# Nanobody substitutions against a putative alphaproteobacterial transcriptional regulator

The nanobody covered a mostly helical surface, where a nonpolar patch of alanine, leucine and isoleucine lay among glutamates, serines, a tyrosine and a loop arginine. That surface belonged to a putative transcriptional regulator with C-terminal CBS domains from Alphaproteobacteria; the sequence shown may be a single domain.

Target: MDMRKLVGRNARKIREKAGLTQEQLAEISGFSQQYISGLEKGRRNPTIVTLYELASALRVNHVELVRPDEQD

Starting nanobody: EVQLVESGGGLVQPGGSLTLSCAASGFTFSEQNMAWYRQAPGKKRELVAGIFYSGLIKYADSVKGRFTISRDNAKNSVYLQMNSLRAEDTAVYYCAAIVLLDYRTNTLRIYWGQGTLVTVSS

A model of the two together, with the target as the first chain:
Amino acid sequence: MDMRKLVGRNARKIREKAGLTQEQLAEISGFSQQYISGLEKGRRNPTIVTLYELASALRVNHVELVRPDEQD
Amino acid sequence: EVQLVESGGGLVQPGGSLTLSCAASGFTFSEQNMAWYRQAPGKKRELVAGIFYSGLIKYADSVKGRFTISRDNAKNSVYLQMNSLRAEDTAVYYCAAIVLLDYRTNTLRIYWGQGTLVTVSS
Repeated sequence: MDMRKLVGRNARKIREKAGLTQEQLAEISGFSQQYISGLEKGRRNPTIVTLYELASALRVNHVELVRPDEQD
Repeated sequence: EVQLVESGGGLVQPGGSLTLSCAASGFTFSEQNMAWYRQAPGKKRELVAGIFYSGLIKYADSVKGRFTISRDNAKNSVYLQMNSLRAEDTAVYYCAAIVLLDYRTNTLRIYWGQGTLVTVSS
């Protein structure tokens, strides 16, 4: 299980369901669009605090960012 | 109809203080993430401070220790106390609401106020 790729897939899914572009998520979360893009591609290793901040911006529990999906 | 009306901007000397206010209407205020953003000339709009429904409060590194965000749910208002102001704090400040439109899909929409100008003269 690659946790960075799992988090990236979950973050993308949640963002798209919320109706947000990567640029809009960057704006509401305070992270750069480059960071959001890299995170969703599994190229970033976010801290637990970063996951909490991102989840709060998306109005979801941070557990959803680490929840296993069908690809694992 | 969502409305966000900012007030409290003005001209202030370096080291001074201002309090910005944002009156919100047209949505259930207490359930939404609220934030202050700013945009200086020639720069992108940036998050200054957010106060989220989860209890999380987030500040831009450049304002930590100087700015305080708060909300008053009884008045449907959010505030930004700005202390120890510097020339680089000069910007148009925007109130924003990140509103949950549909709990089933978790669909979000961002609403913006018209902005209030803060000028810190040096």

All structures and binding effects described here were computed, not measured. Numbering runs sequentially along each chain rather than by an antibody scheme, and every substitution was in the binder.

## Round 1: p.Asn106Gly and p.Thr107Val

In CDR3, Asn106 hydrogen-bonded to the backbone of target Leu58, while Thr107 grazed target Lys17 and Ala18. For the double variant, predicted affinity rose relative to the start, and both substitutions were kept.

Gly106 and Val107 only brushed target Lys17 and Ala18, and the hydrogen bond was gone, so contacts did not explain the gain. Glycine may have eased the loop's turn, but neither substitution was tested alone.

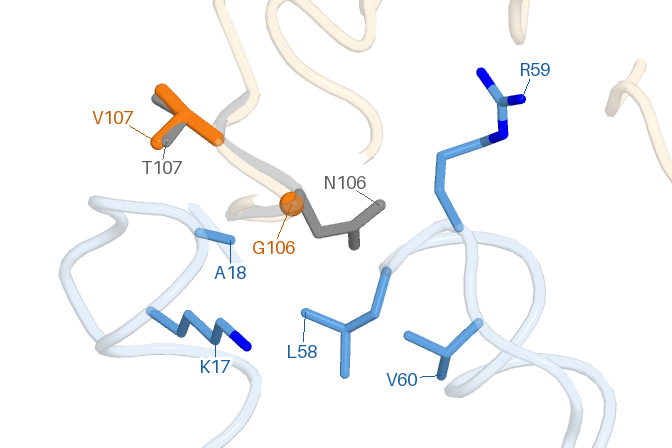
Binder p.Asn106Gly and p.Thr107Val near target Lys17, Ala18 and Leu58, with old side chains gray, new ones orange and target residues blue. Throughout, dashed lines are the polar contacts of just the one model drawn; the text follows the consensus of the predictions, so the two can differ.

## Round 2: p.Glu31Gly and p.Leu108Arg

The backbone of Glu31 in CDR1 hydrogen-bonded to target Arg59. Leu108 in CDR3 nestled among target Ala18, Leu20, Leu58 and Arg59, sharing a backbone hydrogen bond with that alanine. Following these substitutions, the binder was predicted to bind far less tightly than the best design so far, and both were dropped.

No reliable binding arrangement emerged. Arginine probably suited the largely nonpolar patch poorly, though glycine could also have loosened CDR1.

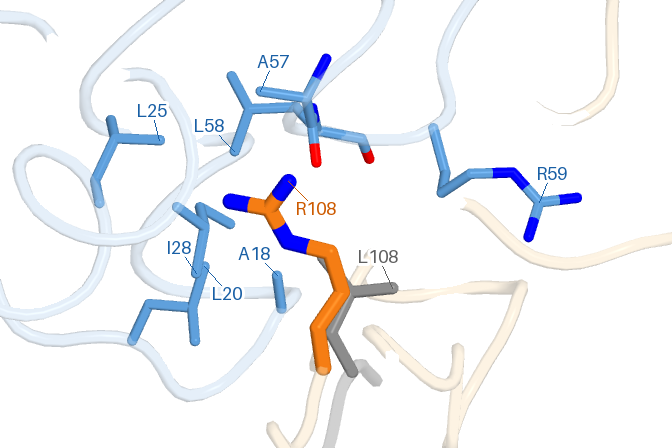
Binder p.Leu108Arg, overlaid on the earlier pose, near target Ala18, Leu20, Leu58 and Arg59.

## Round 3: p.Leu108Ala

Leu108, seated against target Ala18, Leu20, Leu58 and Arg59, was now changed alone. The substitution was a large loss for predicted binding, so leucine stayed.

The variant could not be placed on the target with confidence. Alanine can make the same backbone hydrogen bond, which suggested that the missing nonpolar bulk was responsible.

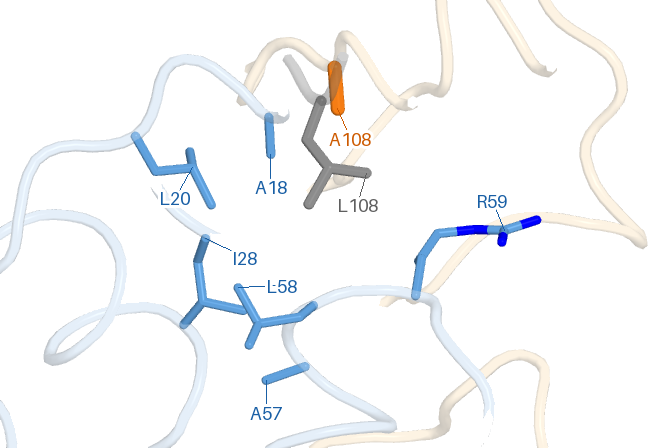
Binder p.Leu108Ala near target Ala18, Leu20, Leu58 and Arg59.

## Round 4: p.Tyr53Met and p.Val107Trp

Tyr53 in CDR2 rested on target Ser56 and Arg59, and Val107 skimmed target Lys17 and Ala18. Built from the best design so far, this variant was the stronger predicted binder and was carried forward.

Met53 lay against target Arg59, and Trp107 against target Ala18 and Gly19. Binder Ser54 and Leu56 also gained packing on target Ser56. Flexible methionine may have let CDR2 settle closer, although this round alone could not assign credit.

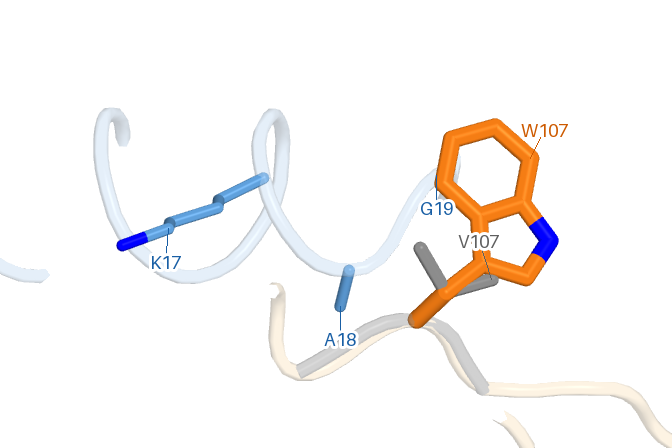
Binder p.Val107Trp beside target Lys17, Ala18 and Gly19.

## Round 5: p.Gln32Trp and p.Leu100Glu

Gln32 in CDR1 hydrogen-bonded to target Arg59, and Leu100 in CDR3 leaned on the same arginine. With these substitutions, computed binding dropped sharply, and neither was kept.

The modelled placement became uncertain. Glutamate might have paired with arginine, but any such attraction apparently failed to offset losing leucine's packing, replacing glutamine with a bulky ring, or both.

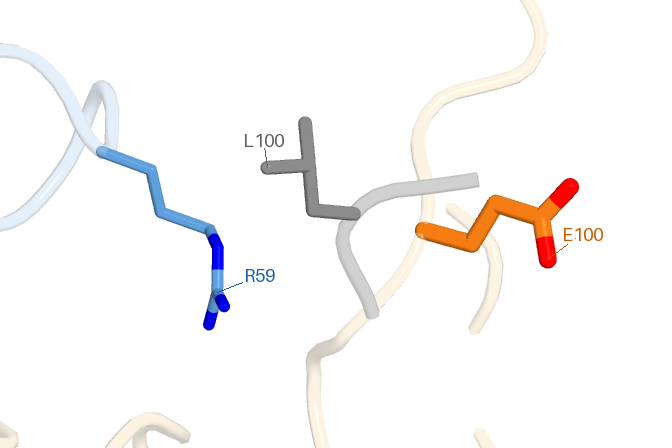
Binder p.Leu100Glu beside target Arg59.

## Round 6: p.Leu56Val and p.Tyr103Ile

Leu56 in CDR2 lay across target Tyr52, Glu53 and Ser56, while Tyr103 in CDR3 just reached target Arg59. The binder bearing both substitutions greatly underperformed the best design so far in the predictions and was set aside.

Val56 still met target Tyr52 and Ser56 but missed Glu53, and Ile103 made no consistent contact. Binder Ser54 lost a hydrogen bond to target Tyr52 and its packing on target Tyr52 and Ser56. The shorter, beta-branched valine may have unsettled CDR2, but the change at 103 could not be excluded as the cause.

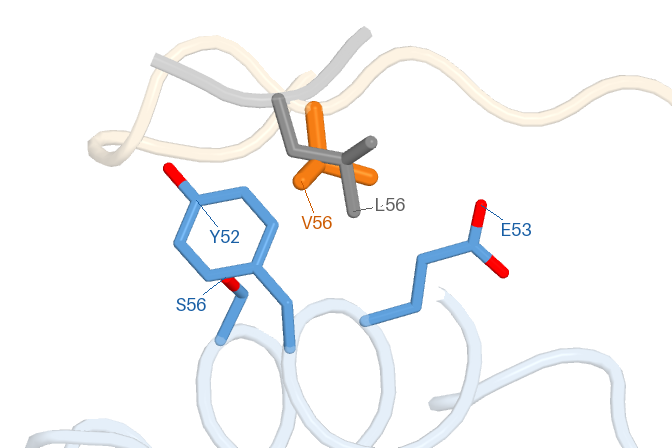
Binder p.Leu56Val near target Tyr52, Glu53 and Ser56.

## Round 7: p.Asn33Ser and p.Thr105Ile

Asn33 in CDR1 hydrogen-bonded to the backbone of target Ser56, and Thr105 in CDR3 lightly touched target Lys17. For this variant, predicted affinity fell far below that of the best design so far, which was retained.

There was no dependable complex to inspect. Serine may have been too short to reach the target backbone, though isoleucine's effect was not separated.

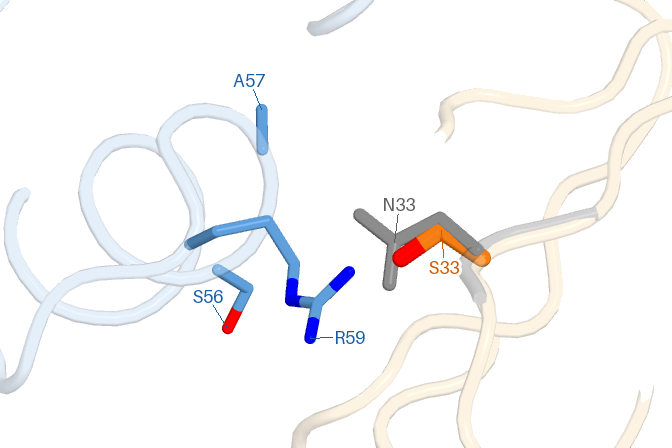
Binder p.Asn33Ser, overlaid on the earlier pose, near target Ser56, Ala57 and Arg59.

## Round 8: p.Leu56Ile and p.Ile110His

Leu56 spanned target Tyr52, Glu53 and Ser56, and Ile110 in CDR3 sat against target Ile28. After both changes, the binder was expected to hold the target much less tightly, and they were discarded.

Its position on the target was unresolved. Polar histidine plausibly matched target Ile28 poorly, and isoleucine at 56 shared the beta-branching of the valine tried earlier. Either could have contributed.

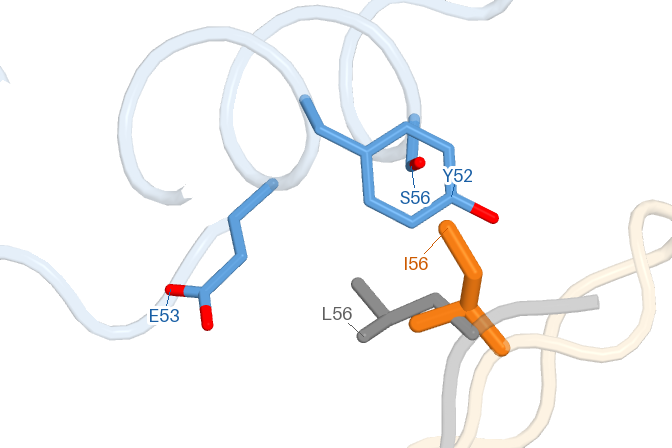
Binder p.Leu56Ile, overlaid on the earlier pose, near target Tyr52, Glu53 and Ser56.

## Round 9: p.Phe52Arg and p.Leu56Phe

In CDR2, Phe52 pressed on target Ser56, and Leu56 covered target Tyr52, Glu53 and Ser56. The pair was a large loss for computed binding and went no further.

No trustworthy pose was found. A new charge at 52, a rigid ring at 56, or both may have spoiled the fit along the target helix.

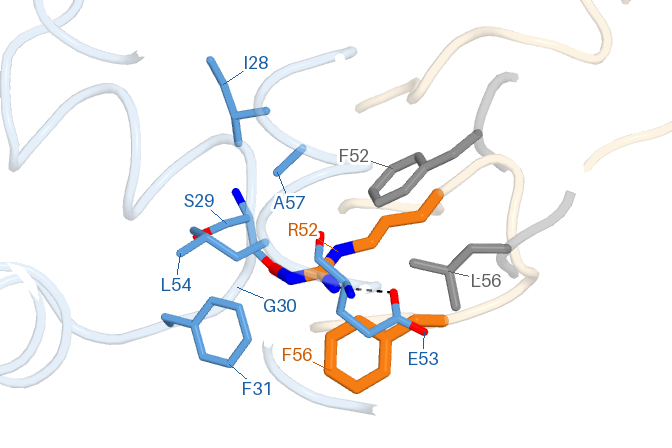
Binder p.Phe52Arg and p.Leu56Phe near target Ile28, Phe31, Glu53 and Ala57.

## Round 10: p.Met53Val and p.Ser54Gly

Met53 contacted target Arg59, while its CDR2 neighbour Ser54 packed against and hydrogen-bonded to target Tyr52 and Ser56. The variant was predicted to be about as strong a binder as the best design so far, which stayed in place.

Val53 still reached target Arg59. Gly54 only grazed target Tyr52, and binder Leu56 lost its packing on target Ser56. Serine's hydrogen bonds therefore seemed dispensable, perhaps because water could replace them, unless valine compensated.

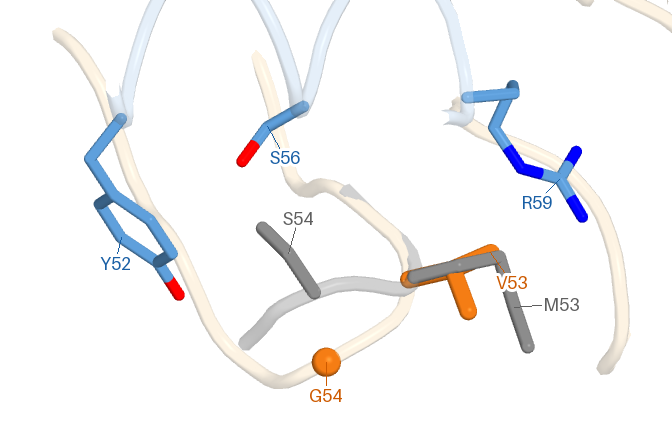
Binder p.Met53Val and p.Ser54Gly near target Tyr52, Ser56 and Arg59.

## Round 11: p.Trp107Met and p.Leu108Val

Trp107 covered target Ala18 and Gly19, and Leu108 met target Ala18, Leu20, Leu58 and Arg59. Given these substitutions, modelled binding dropped steeply, and neither was adopted.

The new contacts could not be read reliably. Valine, like alanine, probably lacked the reach needed at 108, although methionine at 107 may have played a part.

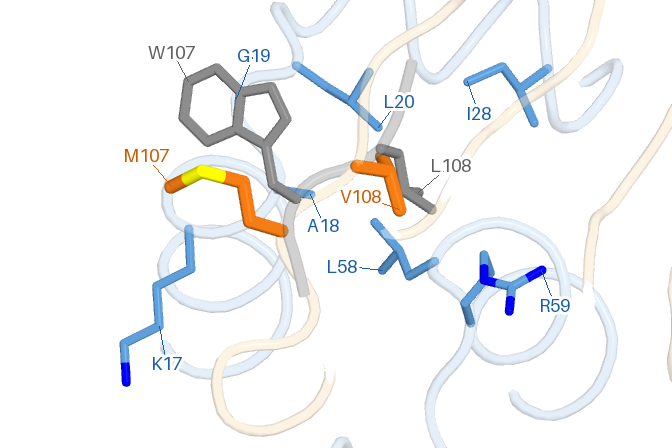
Binder p.Trp107Met and p.Leu108Val near target Ala18, Gly19, Leu20 and Leu58.

## Round 12: p.Trp107Val

Trp107, lying on target Ala18 and Gly19, was returned to valine. This binder outperformed the best design so far in the predictions and replaced it.

Val107 made only glancing contact with target Lys17 and Ala18, so tryptophan's extra packing had brought no net benefit; perhaps its bulk constrained the loop. The design now differed from the round 1 variant only by p.Tyr53Met, which tied the predicted gain in round 4 to methionine.

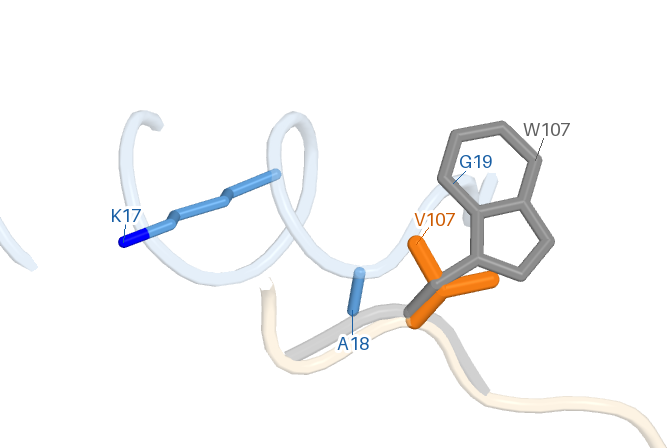
Binder p.Trp107Val beside target Lys17, Ala18 and Gly19.

## Round 13: p.Gly55Ser and p.Leu100Asp

Gly55 in CDR2 brushed target Tyr52, and Leu100 rested against target Arg59. For this variant, computed affinity fell far below that of the best design so far, and it was dropped.

No convincing complex formed in the model. As in round 5, an acidic side chain may have been a poor replacement for nonpolar packing at 100. Serine could also have restricted the CDR2 turn.

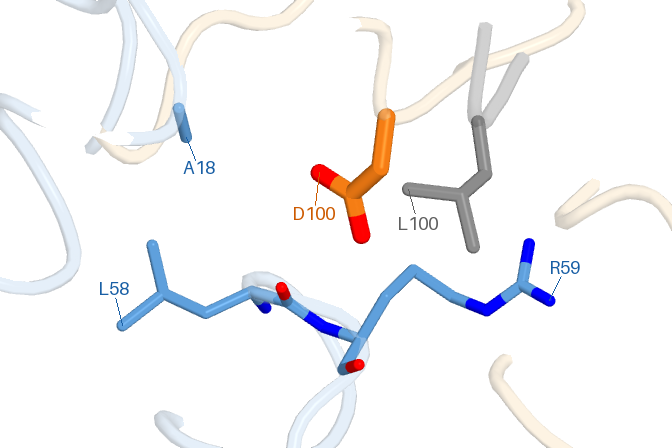
Binder p.Leu100Asp, overlaid on the earlier pose, near target Ala18, Leu58 and Arg59.

## Round 14: p.Gln32Trp and p.Tyr103Glu

Gln32 hydrogen-bonded to target Arg59, which Tyr103 touched only faintly. Following these substitutions, the binder was predicted to bind far less tightly, so both old residues remained.

The binding geometry was undetermined. Tryptophan at 32 had now appeared in two large predicted losses, suggesting crowding near target Arg59, but it was never tested alone.

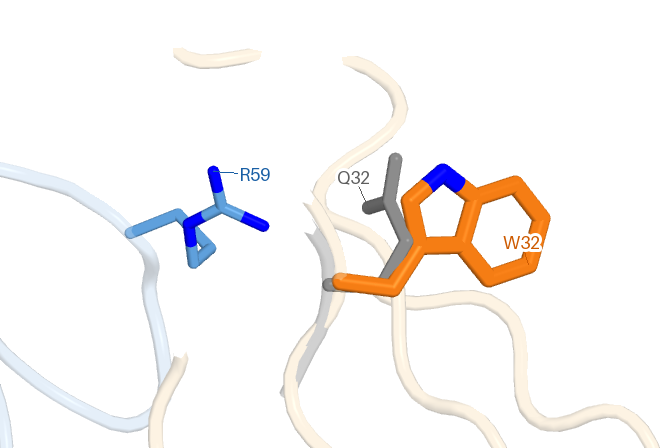
Binder p.Gln32Trp, overlaid on the earlier pose, beside target Arg59.

## Round 15: p.Phe52Trp and p.Thr105Gln

Phe52 lay on target Ser56, and Thr105 skimmed target Lys17. The pair was a loss for predicted binding and was not carried forward.

Trp52 still rested on target Ser56, while Gln105 grazed target Lys17 and Ala18. These similar contacts did not explain the decline, though the larger ring may have fitted less comfortably.

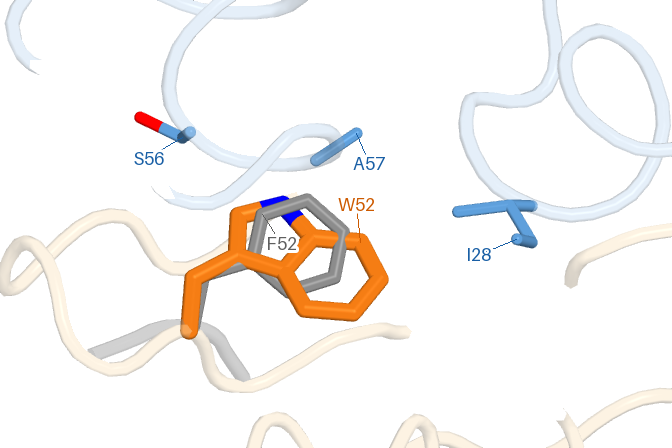
Binder p.Phe52Trp near target Ile28, Ser56 and Ala57.

## Round 16: p.Leu108Phe

Leu108, tucked among target Ala18, Leu20, Leu58 and Arg59, was exchanged for an aromatic residue. Built from the best design so far, the variant was by far the weaker predicted binder, and leucine was kept.

It had no well-defined placement on the target. Together with the alanine result, this suggested that the patch selected for size and shape as well as nonpolar character.

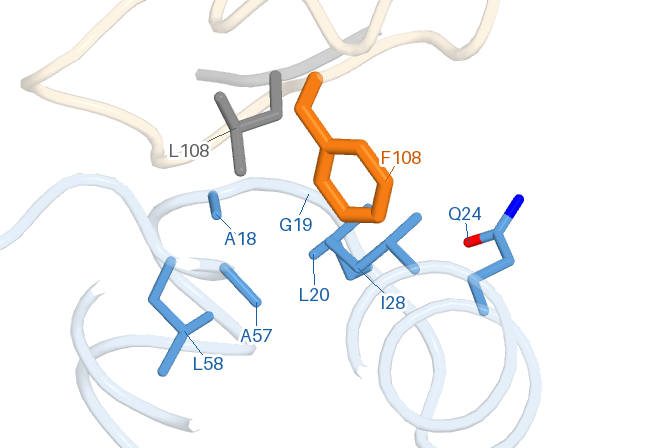
Binder p.Leu108Phe, overlaid on the earlier pose, near target Ala18, Leu20, Ile28 and Leu58.

## Combined design: p.Tyr53Met, p.Asn106Gly and p.Thr107Val

The round 12 variant was the best overall, with a confidently modelled interface and far better predicted binding than the start.

Final nanobody: EVQLVESGGGLVQPGGSLTLSCAASGFTFSEQNMAWYRQAPGKKRELVAGIFMSGLIKYADSVKGRFTISRDNAKNSVYLQMNSLRAEDTAVYYCAAIVLLDYRTGVLRIYWGQGTLVTVSS

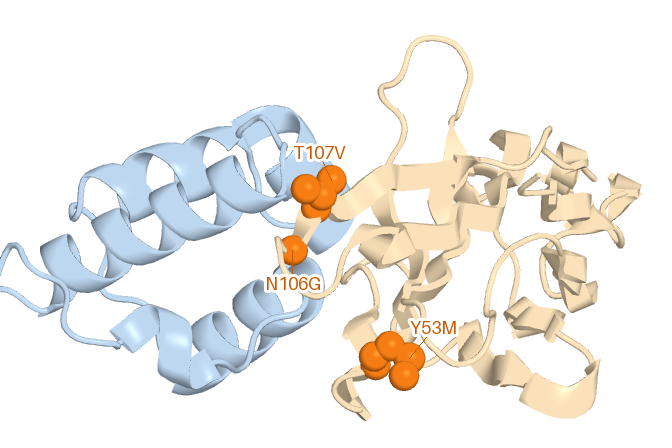
The whole final complex, with the target pale blue, the binder pale orange and the side chains that differ from the start as orange spheres.

## What the predictions favored

The clearest preference was for leucine at binder position 108, against target Ala18, Leu20, Leu58 and Arg59. Smaller alanine and larger phenylalanine each caused a large predicted loss alone. Nearby, the predictions favored Gly106 with Val107, despite their sparse contact.

Around target Arg59, the favored binder combined hydrogen bonds from Gln32 and the Glu31 backbone with nonpolar packing from Met53 and Leu100. Along the helix bearing target Tyr52, Glu53 and Ser56, it used polar Asn33, aromatic Phe52 and aliphatic Leu56, while Ser54 appeared more negotiable. Binder Ile98 and Ile110 covered target Ile28. Framework Lys44, Arg45 and Lys58 formed salt bridges with target Glu23, Glu27 and Glu53, respectively, but were never varied.

The remaining cautions came from paired substitutions and were less certain. In the binder, the predictions disfavored variants with tryptophan at 32, serine at 33, arginine or tryptophan at 52, beta-branched or aromatic residues at 56, acids at 100, or histidine at 110. Overall, they favored closely fitting, medium-sized nonpolar side chains alongside the existing polar contacts, rather than added bulk or charge.